# A nanobody against a bacterial DUF4248 domain-containing protein

Target, a DUF4248 domain-containing protein from Bacteria: MENSLNQNKVWGWGELALMYFPNISQKSATMQLLKWIRVSDELVGQLEKSGWHPGKKYLTPRQKDYIVGHLGEP

Starting nanobody, numbered sequentially along the chain: QVQLVETGGGLVQAGGSLRLSCATSGFTFSRYAMGWYRQAPGKERELVASIFPSGATYYADSVKGRFTISRDNAKNTISLEMNSLKPDDTAVYYCNIASGRGTDEANWGQGTQVTVSS

Structure prediction before any mutation:
Amino acid sequence: MENSLNQNKVWGWGELALMYFPNISQKSATMQLLKWIRVSDELVGQLEKSGWHPGKKYLTPRQKDYIVGHLGEP
Amino acid sequence: QVQLVETGGGLVQAGGSLRLSCATSGFTFSRYAMGWYRQAPGKERELVASIFPSGATYYADSVKGRFTISRDNAKNTISLEMNSLKPDDTAVYYCNIASGRGTDEANWGQGTQVTVSS
């Protein structure tokens, strides 16, 4: 079930990380998601240009879409 | 339903090479990160490499520079080229969706045994 009703939702950074890595702590999930983001210079650039950086607690819908577009569905 | 079939394992001497293949079906392959995992006796299954829809790859530190993951979206397959194999690489290797709910379910295939002798 994909929650298309949530496409414009503001996502918690930790919330998204736990969707990618549900079986580990939120701290570990955010560290691992950041490692995955960093394999793509393009993705890092898109996030930085849109105002996101490590330490931000929330993602805009566009920032979430950049992540999902590059890394795939969680 | 998700099906994952691993092939290509075998017995090799240290320093040797193998190429694993994974045939997949039952999901929209191109939308997901795919990964290779391995499980040695008495250990937990661990992620070895991932390949993302964007084409970018991630490798565990223990295999960087030795393993190469690739995907073919037209054939719904992923592969793992393993070079400079070490006895510590001995494990059953599995492919799966590399994120989220894929790793928590009975999606796992039988795996393919890789044994590296010294």

All structures and binding outcomes here were computed, and none was checked by experiment.

## CDR3 and the aromatic side chains of CDR1 and CDR2

The binder substitution Thr103→Ser was predicted to come out level with the starting design, which remained the current lead. This CDR3 threonine only grazed the target's Asn23, and serine grazed Pro22 and Asn23, so the missing methyl group had apparently contributed little.

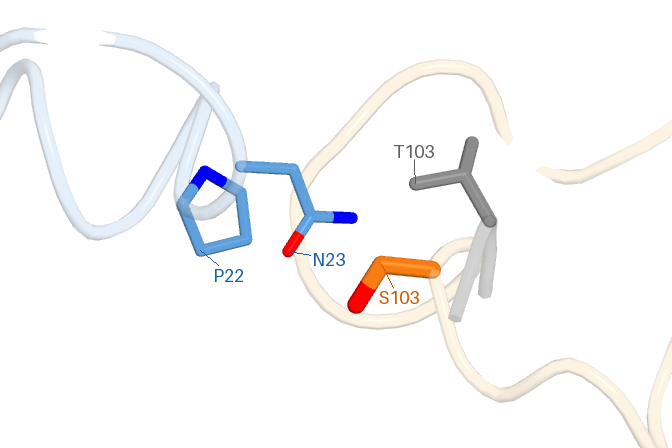
Thr103→Ser near target Pro22 and Asn23, with the old side chain gray, the new one orange and target residues blue. These views use one predicted model apiece and draw its polar contacts as dashes; the text counts only contacts that most of the models share.

Tyr32→Phe with Phe52→Met was classed as reducing predicted affinity. In CDR1, either ring at position 32 lay against the target's Glu73. In CDR2, Phe52 had covered the target's hydrophobic Trp36, Val39 and Leu71, whereas the flexible methionine missed Val39. The binder's Ser54 also lost its backbone-to-backbone hydrogen bond with target His70, and new packing elsewhere on target Trp36 and Gln32 did not appear to compensate.

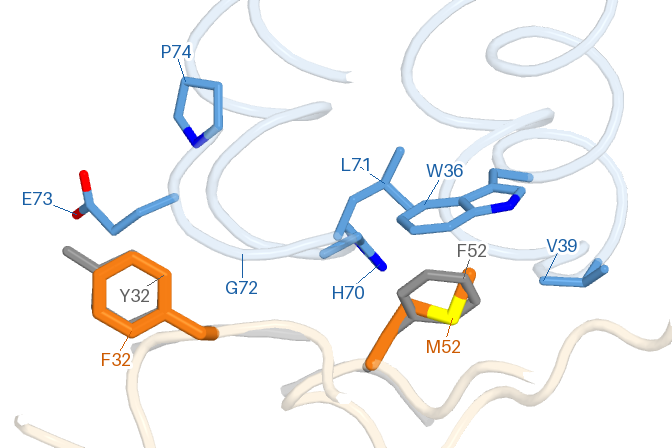
Phe52→Met and Tyr32→Phe with target Trp36, Val39, Leu71 and Glu73.

A variant pairing Tyr32→Phe with Arg101→Ser was expected to bind on par with the current lead. Phe32 preserved the packing on target Glu73, while CDR3 exchanged an arginine with no steady contact for a serine that brushed target Pro74. The tyrosine hydroxyl seemed dispensable, making Met52 the likelier cause of the previous loss.

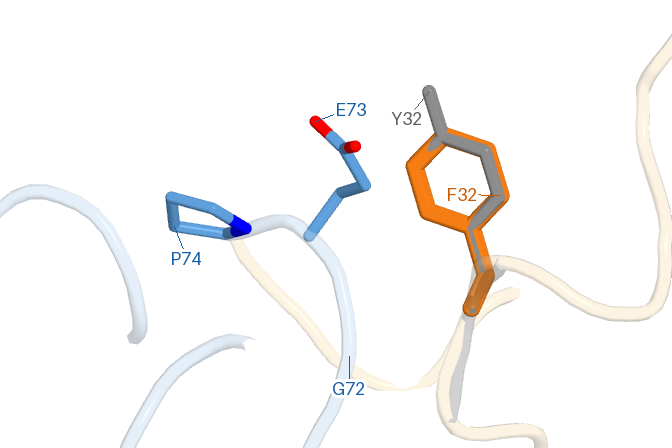
Tyr32→Phe beside target Gly72, Glu73 and Pro74.

For Phe52→Tyr, Ser54→Tyr and Ser99→Trp together, the prediction in a word was worse. Tyr52 hydrogen-bonded to the backbone of target Trp36, and Trp99 in CDR3 spread over target Tyr20, Phe21, Trp36 and Leu71 and bonded to the Leu71 backbone. However, Ser99's bond to the target's Glu73 backbone disappeared, and Tyr54 lay against target Gly69 without the bonds that serine had made to His70. The added aromatic surface may not have repaid the loss of those well-placed polar contacts.

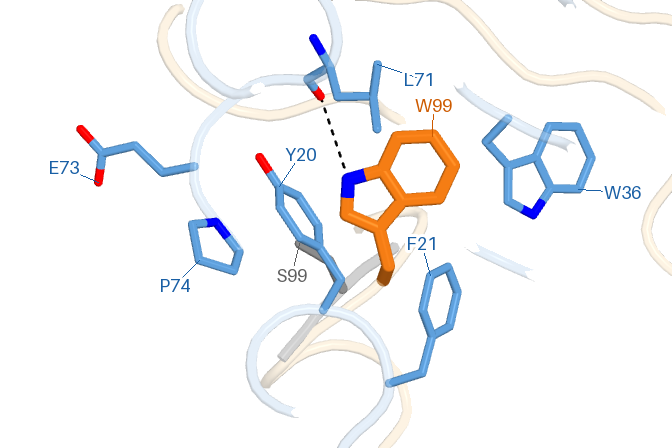
Ser99→Trp among target Tyr20, Phe21, Trp36, Leu71, Glu73 and Pro74.

Tyr32→Ile alone was predicted to weaken binding. The shorter, branched isoleucine scarcely reached target Glu73, against which both tyrosine and phenylalanine had rested. Hydrophobicity was evidently insufficient, and the position seemed to need the reach and flat face of a ring.

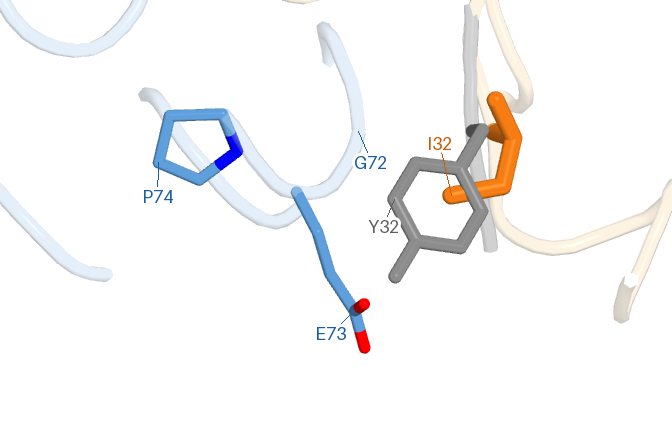
Tyr32→Ile beside target Gly72, Glu73 and Pro74.

## The target's backbone from Gly69 to Pro74

With Arg31→Lys, Pro53→Thr and Tyr58→Asp, computed affinity was higher, and this variant became the current lead. Lys31 in CDR1 kept the backbone bond to target Glu73 and added a salt bridge to Glu2. In CDR2, Asp58 gave up packing on target Trp36 but formed a salt bridge with Lys35.

The binder's Pro53 had simply packed against target Leu71 and Gly72. Threonine did so too, while hydrogen-bonding to the backbone of Gly69, His70, Leu71 and Gly72. Unlike proline, it offers a hydroxyl and a backbone NH, both suited to the exposed carbonyls where a helix ends. The gain could not be assigned to any one substitution.

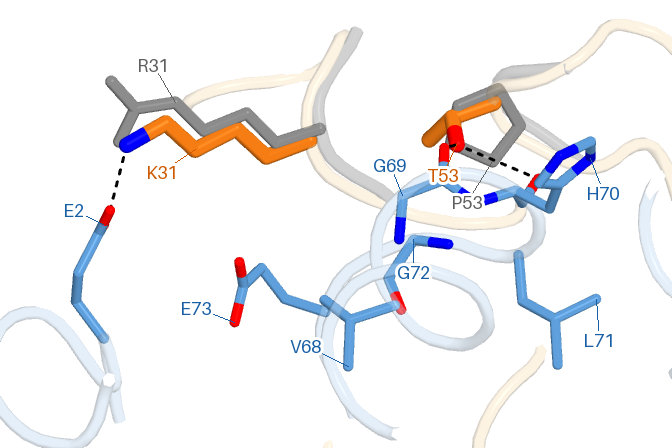
Pro53→Thr and Arg31→Lys with target Glu2 and the stretch from Val68 to Glu73.

Tyr32→Asp with Thr53→Asn was predicted to fall far behind the current lead. Asn53 made backbone bonds to target His70 and Leu71 but lacked threonine's bonds to Gly69 and Gly72. Asp32 lost the ring's packing and put a negative charge near target Glu73. Either change could have been costly, despite a new bond from the binder's Arg101 to the target's Pro74 backbone.

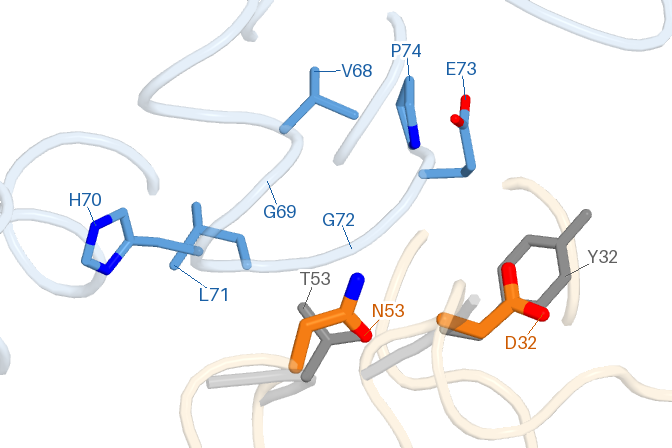
Thr53→Asn and Tyr32→Asp along target Val68 to Pro74.

The CDR3 pair Arg101→Ser and Asp104→Ser was classed as neutral for predicted affinity and was not kept. In the current lead, Arg101 rested on target Met19 and Pro22, whereas serine packed on Pro74 and bonded to its backbone. Position 104 lost only a faint touch on target Pro22 and Asn23. One peripheral contact seemed to have replaced another.

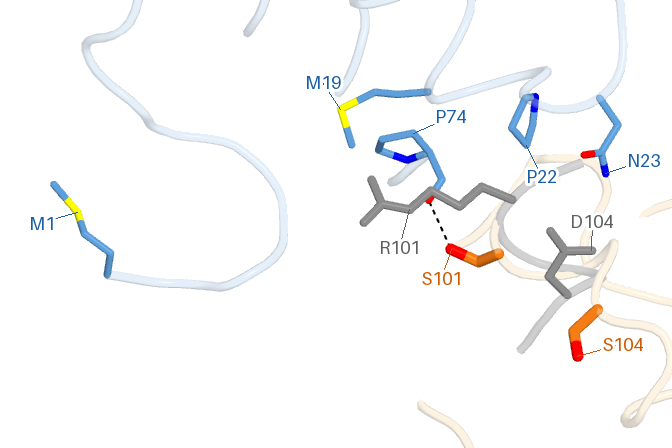
Arg101→Ser and Asp104→Ser near target Met19, Pro22, Asn23 and Pro74.

The variant carrying Phe52→Tyr, Ser54→Glu and Tyr59→Arg was expected to bind far more loosely. It could not be placed reliably on the target, so its contacts offered no explanation. The binder's Tyr59 had been marginal, only brushing target Lys35, but Phe52 had covered the hydrophobic patch and Ser54 had bonded to target His70. A glutamate would plausibly be unwelcome so near backbone carbonyls.

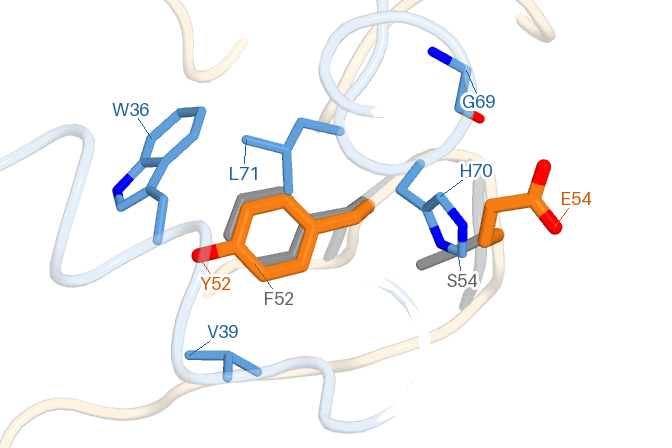
Phe52→Tyr and Ser54→Glu with target Trp36, Val39, Gly69, His70 and Leu71.

The modelled verdict on Ser54→Thr, Asp104→Leu and Glu105→Val was much worse. Neither new CDR3 residue made steady contact. Thr54 still touched target His70 but no longer hydrogen-bonded to it, and the binder's neighboring Thr53 lost its hold on target Leu71 and its bond to Gly72. Even an added methyl group may have crowded this turn, although the CDR3 substitutions could have contributed.

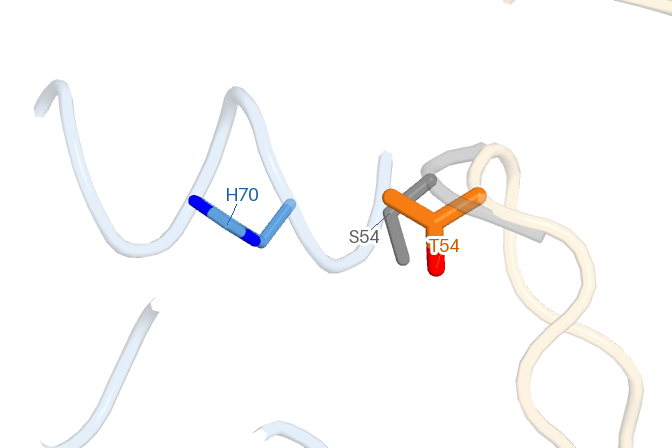
Ser54→Thr beside target His70.

## CDR2 along the helix bearing Lys35, Trp36 and Val39

Asp58→Asn with Arg101→Tyr was predicted to weaken binding. The neutral Asn58 stayed against target Val39 but lost the salt bridge to Lys35. Tyr101 abandoned arginine's packing on target Met19 and Pro22 and only skimmed Asn23. Both positions gave up an interaction without a real replacement, which may explain the decline.

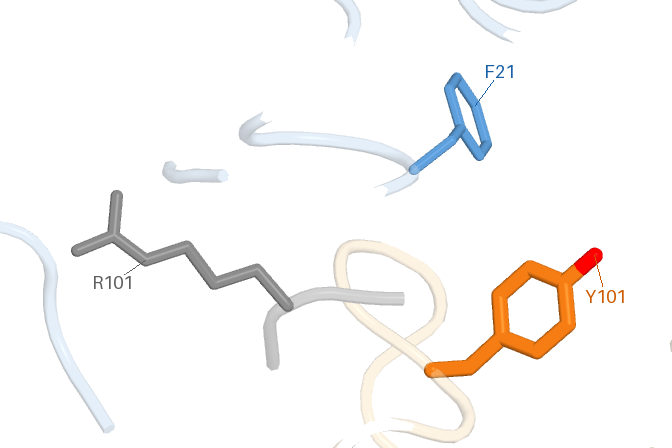
Arg101→Tyr near target Phe21, with the old binder laid onto the new pose.

With Ser50→Asn, Thr57→Trp and Glu105→Leu, computed affinity was similar, and the current lead stood. Before and after, binder position 50 just touched target Trp36, position 57 just touched Val39, and position 105 had no steady partner. Even tryptophan gained no packing, presumably because it was not directed at the target.

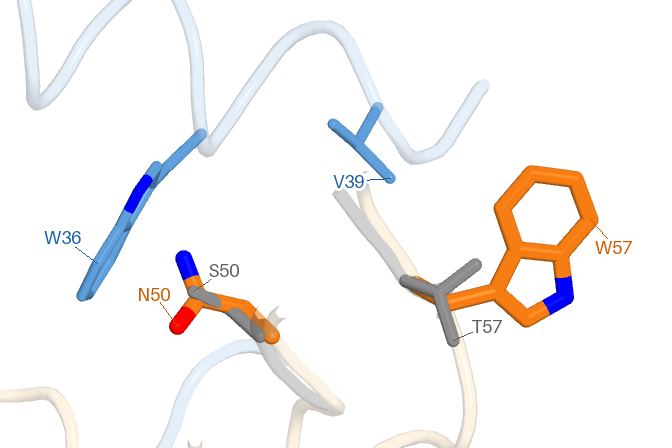
Ser50→Asn and Thr57→Trp near target Trp36 and Val39.

Lys31→Leu with Phe52→Asn was expected to finish far behind the current lead. No dependable binding pose emerged, so any explanation rested on the old contacts. Leucine could not reproduce Lys31's salt bridge to target Glu2, and a small polar asparagine was a poor chemical match for target Trp36, Val39 and Leu71.

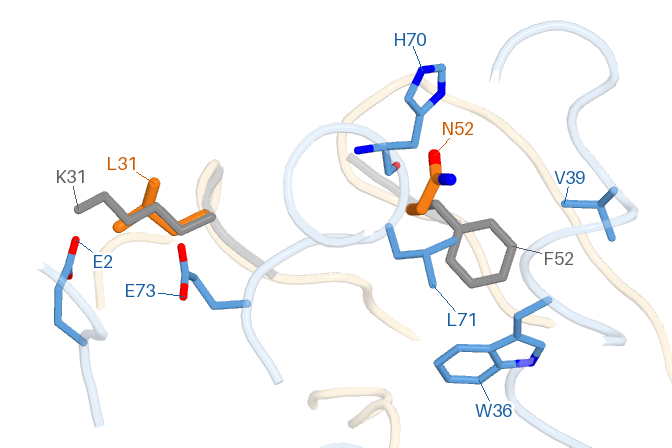
Lys31→Leu and Phe52→Asn laid onto the earlier design's pose, with target Glu2, Trp36, Val39, Leu71 and Glu73.

Ala56→Val with Asp58→Phe was classed as enhancing predicted affinity, and the pair was carried forward in the new lead. Alanine had hardly reached target Val39, whereas valine packed on Val39 and Ser40. Phe58 traded the Lys35 salt bridge and Val39 contact for packing on target Trp36, which the binder's framework Leu47 now also met. The salt bridge was thus not essential. Unlike Asn58, phenylalanine offered nonpolar burial in exchange, though its share could not be separated from valine's.

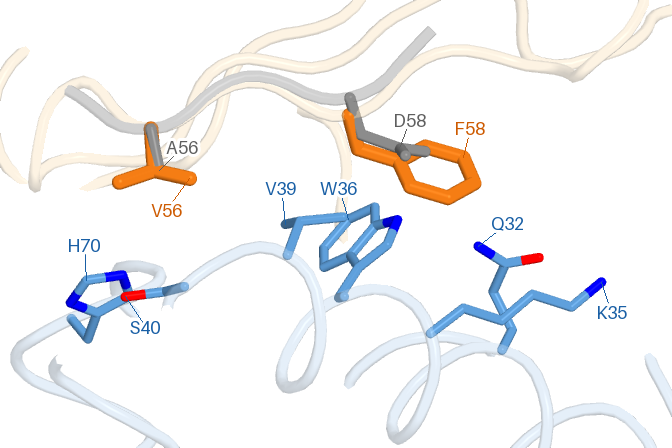
Asp58→Phe and Ala56→Val with target Lys35, Trp36, Val39 and Ser40.

## CDR1 and the rim of the interface

The variant with Tyr32→Phe and Thr103→Tyr was expected to bind about as tightly as the current lead and was set aside. Phe32 again lay against target Glu73. Tyr103 turned a glancing contact with target Pro22 and Asn23 into packing, while the binder's Leu47 slipped off target Trp36, with no apparent net benefit.

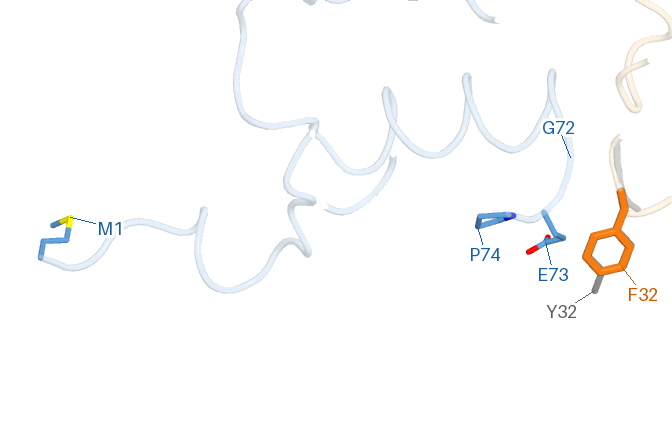
Tyr32→Phe with target Met1, Gly72, Glu73 and Pro74.

For Tyr32→Ala with Phe52→Trp, the prediction was far worse. Ala32 lost the packing on target Glu73 and only brushed Leu71, although the binder's Lys31 now leaned on Glu73. Trp52 kept phenylalanine's partners and extended to target Ser40, Leu43 and His70, but the binder's Val56 lost contact with target Val39. The missing ring at 32, crowding at 52, or both could have outweighed the broader contact.

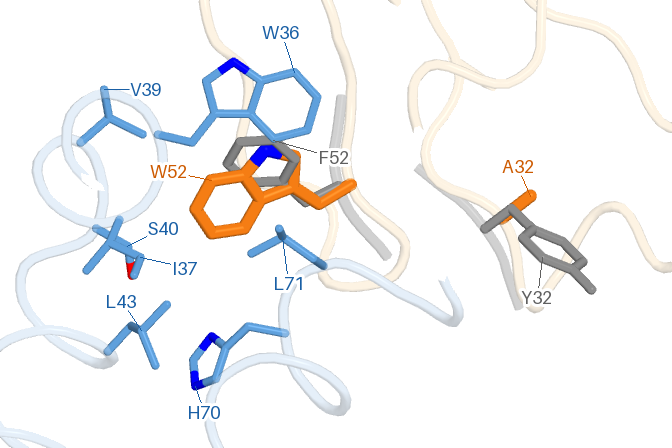
Phe52→Trp and Tyr32→Ala with target Trp36, Val39, Ser40, Leu43, His70 and Leu71.

Thr103→Tyr alone was predicted to leave binding essentially unchanged and was not adopted. Where threonine had grazed target Pro22 and Asn23, tyrosine this time merely grazed Asn23. Its earlier packing did not recur, suggesting that this edge of CDR3 offered no firm seat for a ring.

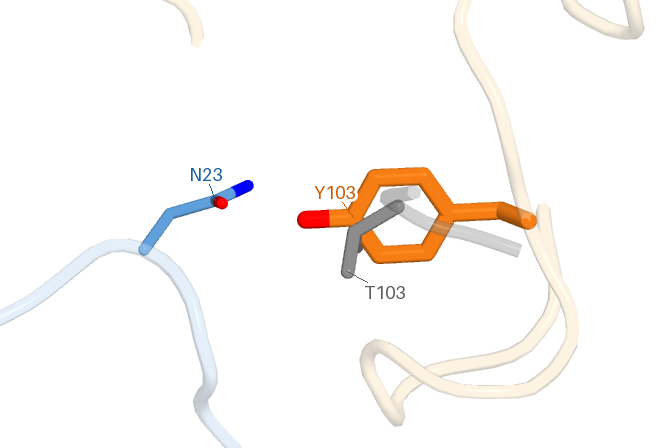
Thr103→Tyr near target Asn23, with the old binder laid onto the new pose.

With Ala33→Pro, computed affinity was higher, and the variant took over as the current lead. This CDR1 alanine had sat almost out of reach of target Trp36, Leu71 and Gly72, and proline packed against them. As the sole substitution, it could be credited with the gain. Its compact nonpolar ring probably filled a gap and may also have stiffened the loop.

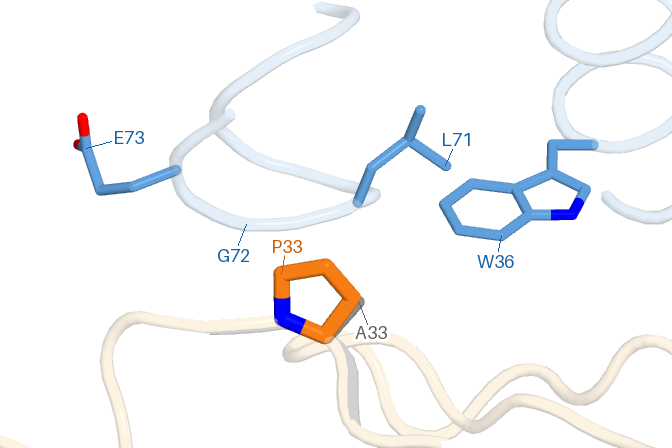
Ala33→Pro against target Trp36, Leu71 and Gly72, with Glu73 nearby.

## What the target asked of a binder

The best design combined Arg31→Lys, Ala33→Pro, Pro53→Thr, Ala56→Val and Tyr58→Phe, the last by way of aspartate. It was predicted to bind far better than the start, with a confidently modelled interface.

Final nanobody: QVQLVETGGGLVQAGGSLRLSCATSGFTFSKYPMGWYRQAPGKERELVASIFTSGVTFYADSVKGRFTISRDNAKNTISLEMNSLKPDDTAVYYCNIASGRGTDEANWGQGTQVTVSS

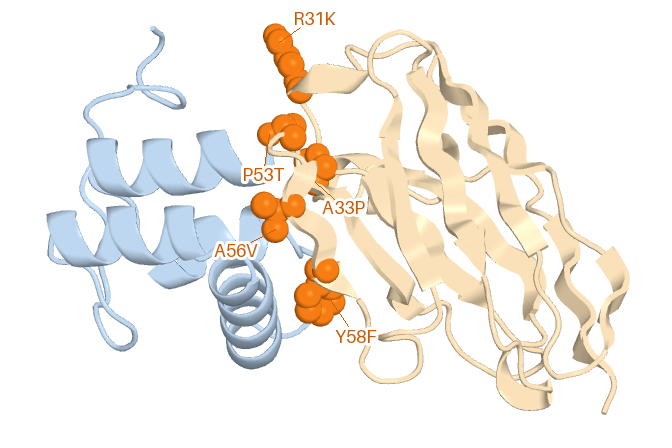
The whole final complex, with the target pale blue, the binder pale orange and side chains that differ from the start as orange spheres.

The predictions favored close nonpolar packing around the target's Trp36, Val39 and Leu71. The binder supplied it through Phe52, the compact Pro33 and Val56, and an aromatic ring at 58, supported by Leu47, Ser50 and Ala98. Every variant that replaced Phe52 fared worse, though always alongside other substitutions.

They also favored small hydroxyl-bearing residues against the target's exposed backbone: Thr53 and Ser54 along Gly69 to Gly72, and Ser99 at Glu73. Backbone bonds from the binder's Lys31 to target Glu73 and from Gly100 to Tyr20 completed this network, and binder position 32 needed a tyrosine or phenylalanine ring against Glu73. Salt bridges seemed optional, since the final model retained neither the one to target Glu2 nor the one to Lys35.

The changes to avoid, according to the predictions, were removing the ring at binder position 32, replacing Phe52, and enlarging the residues at 53 and 54. Substitutions at binder positions 57, 101 and 103 to 105 brought no predicted gain.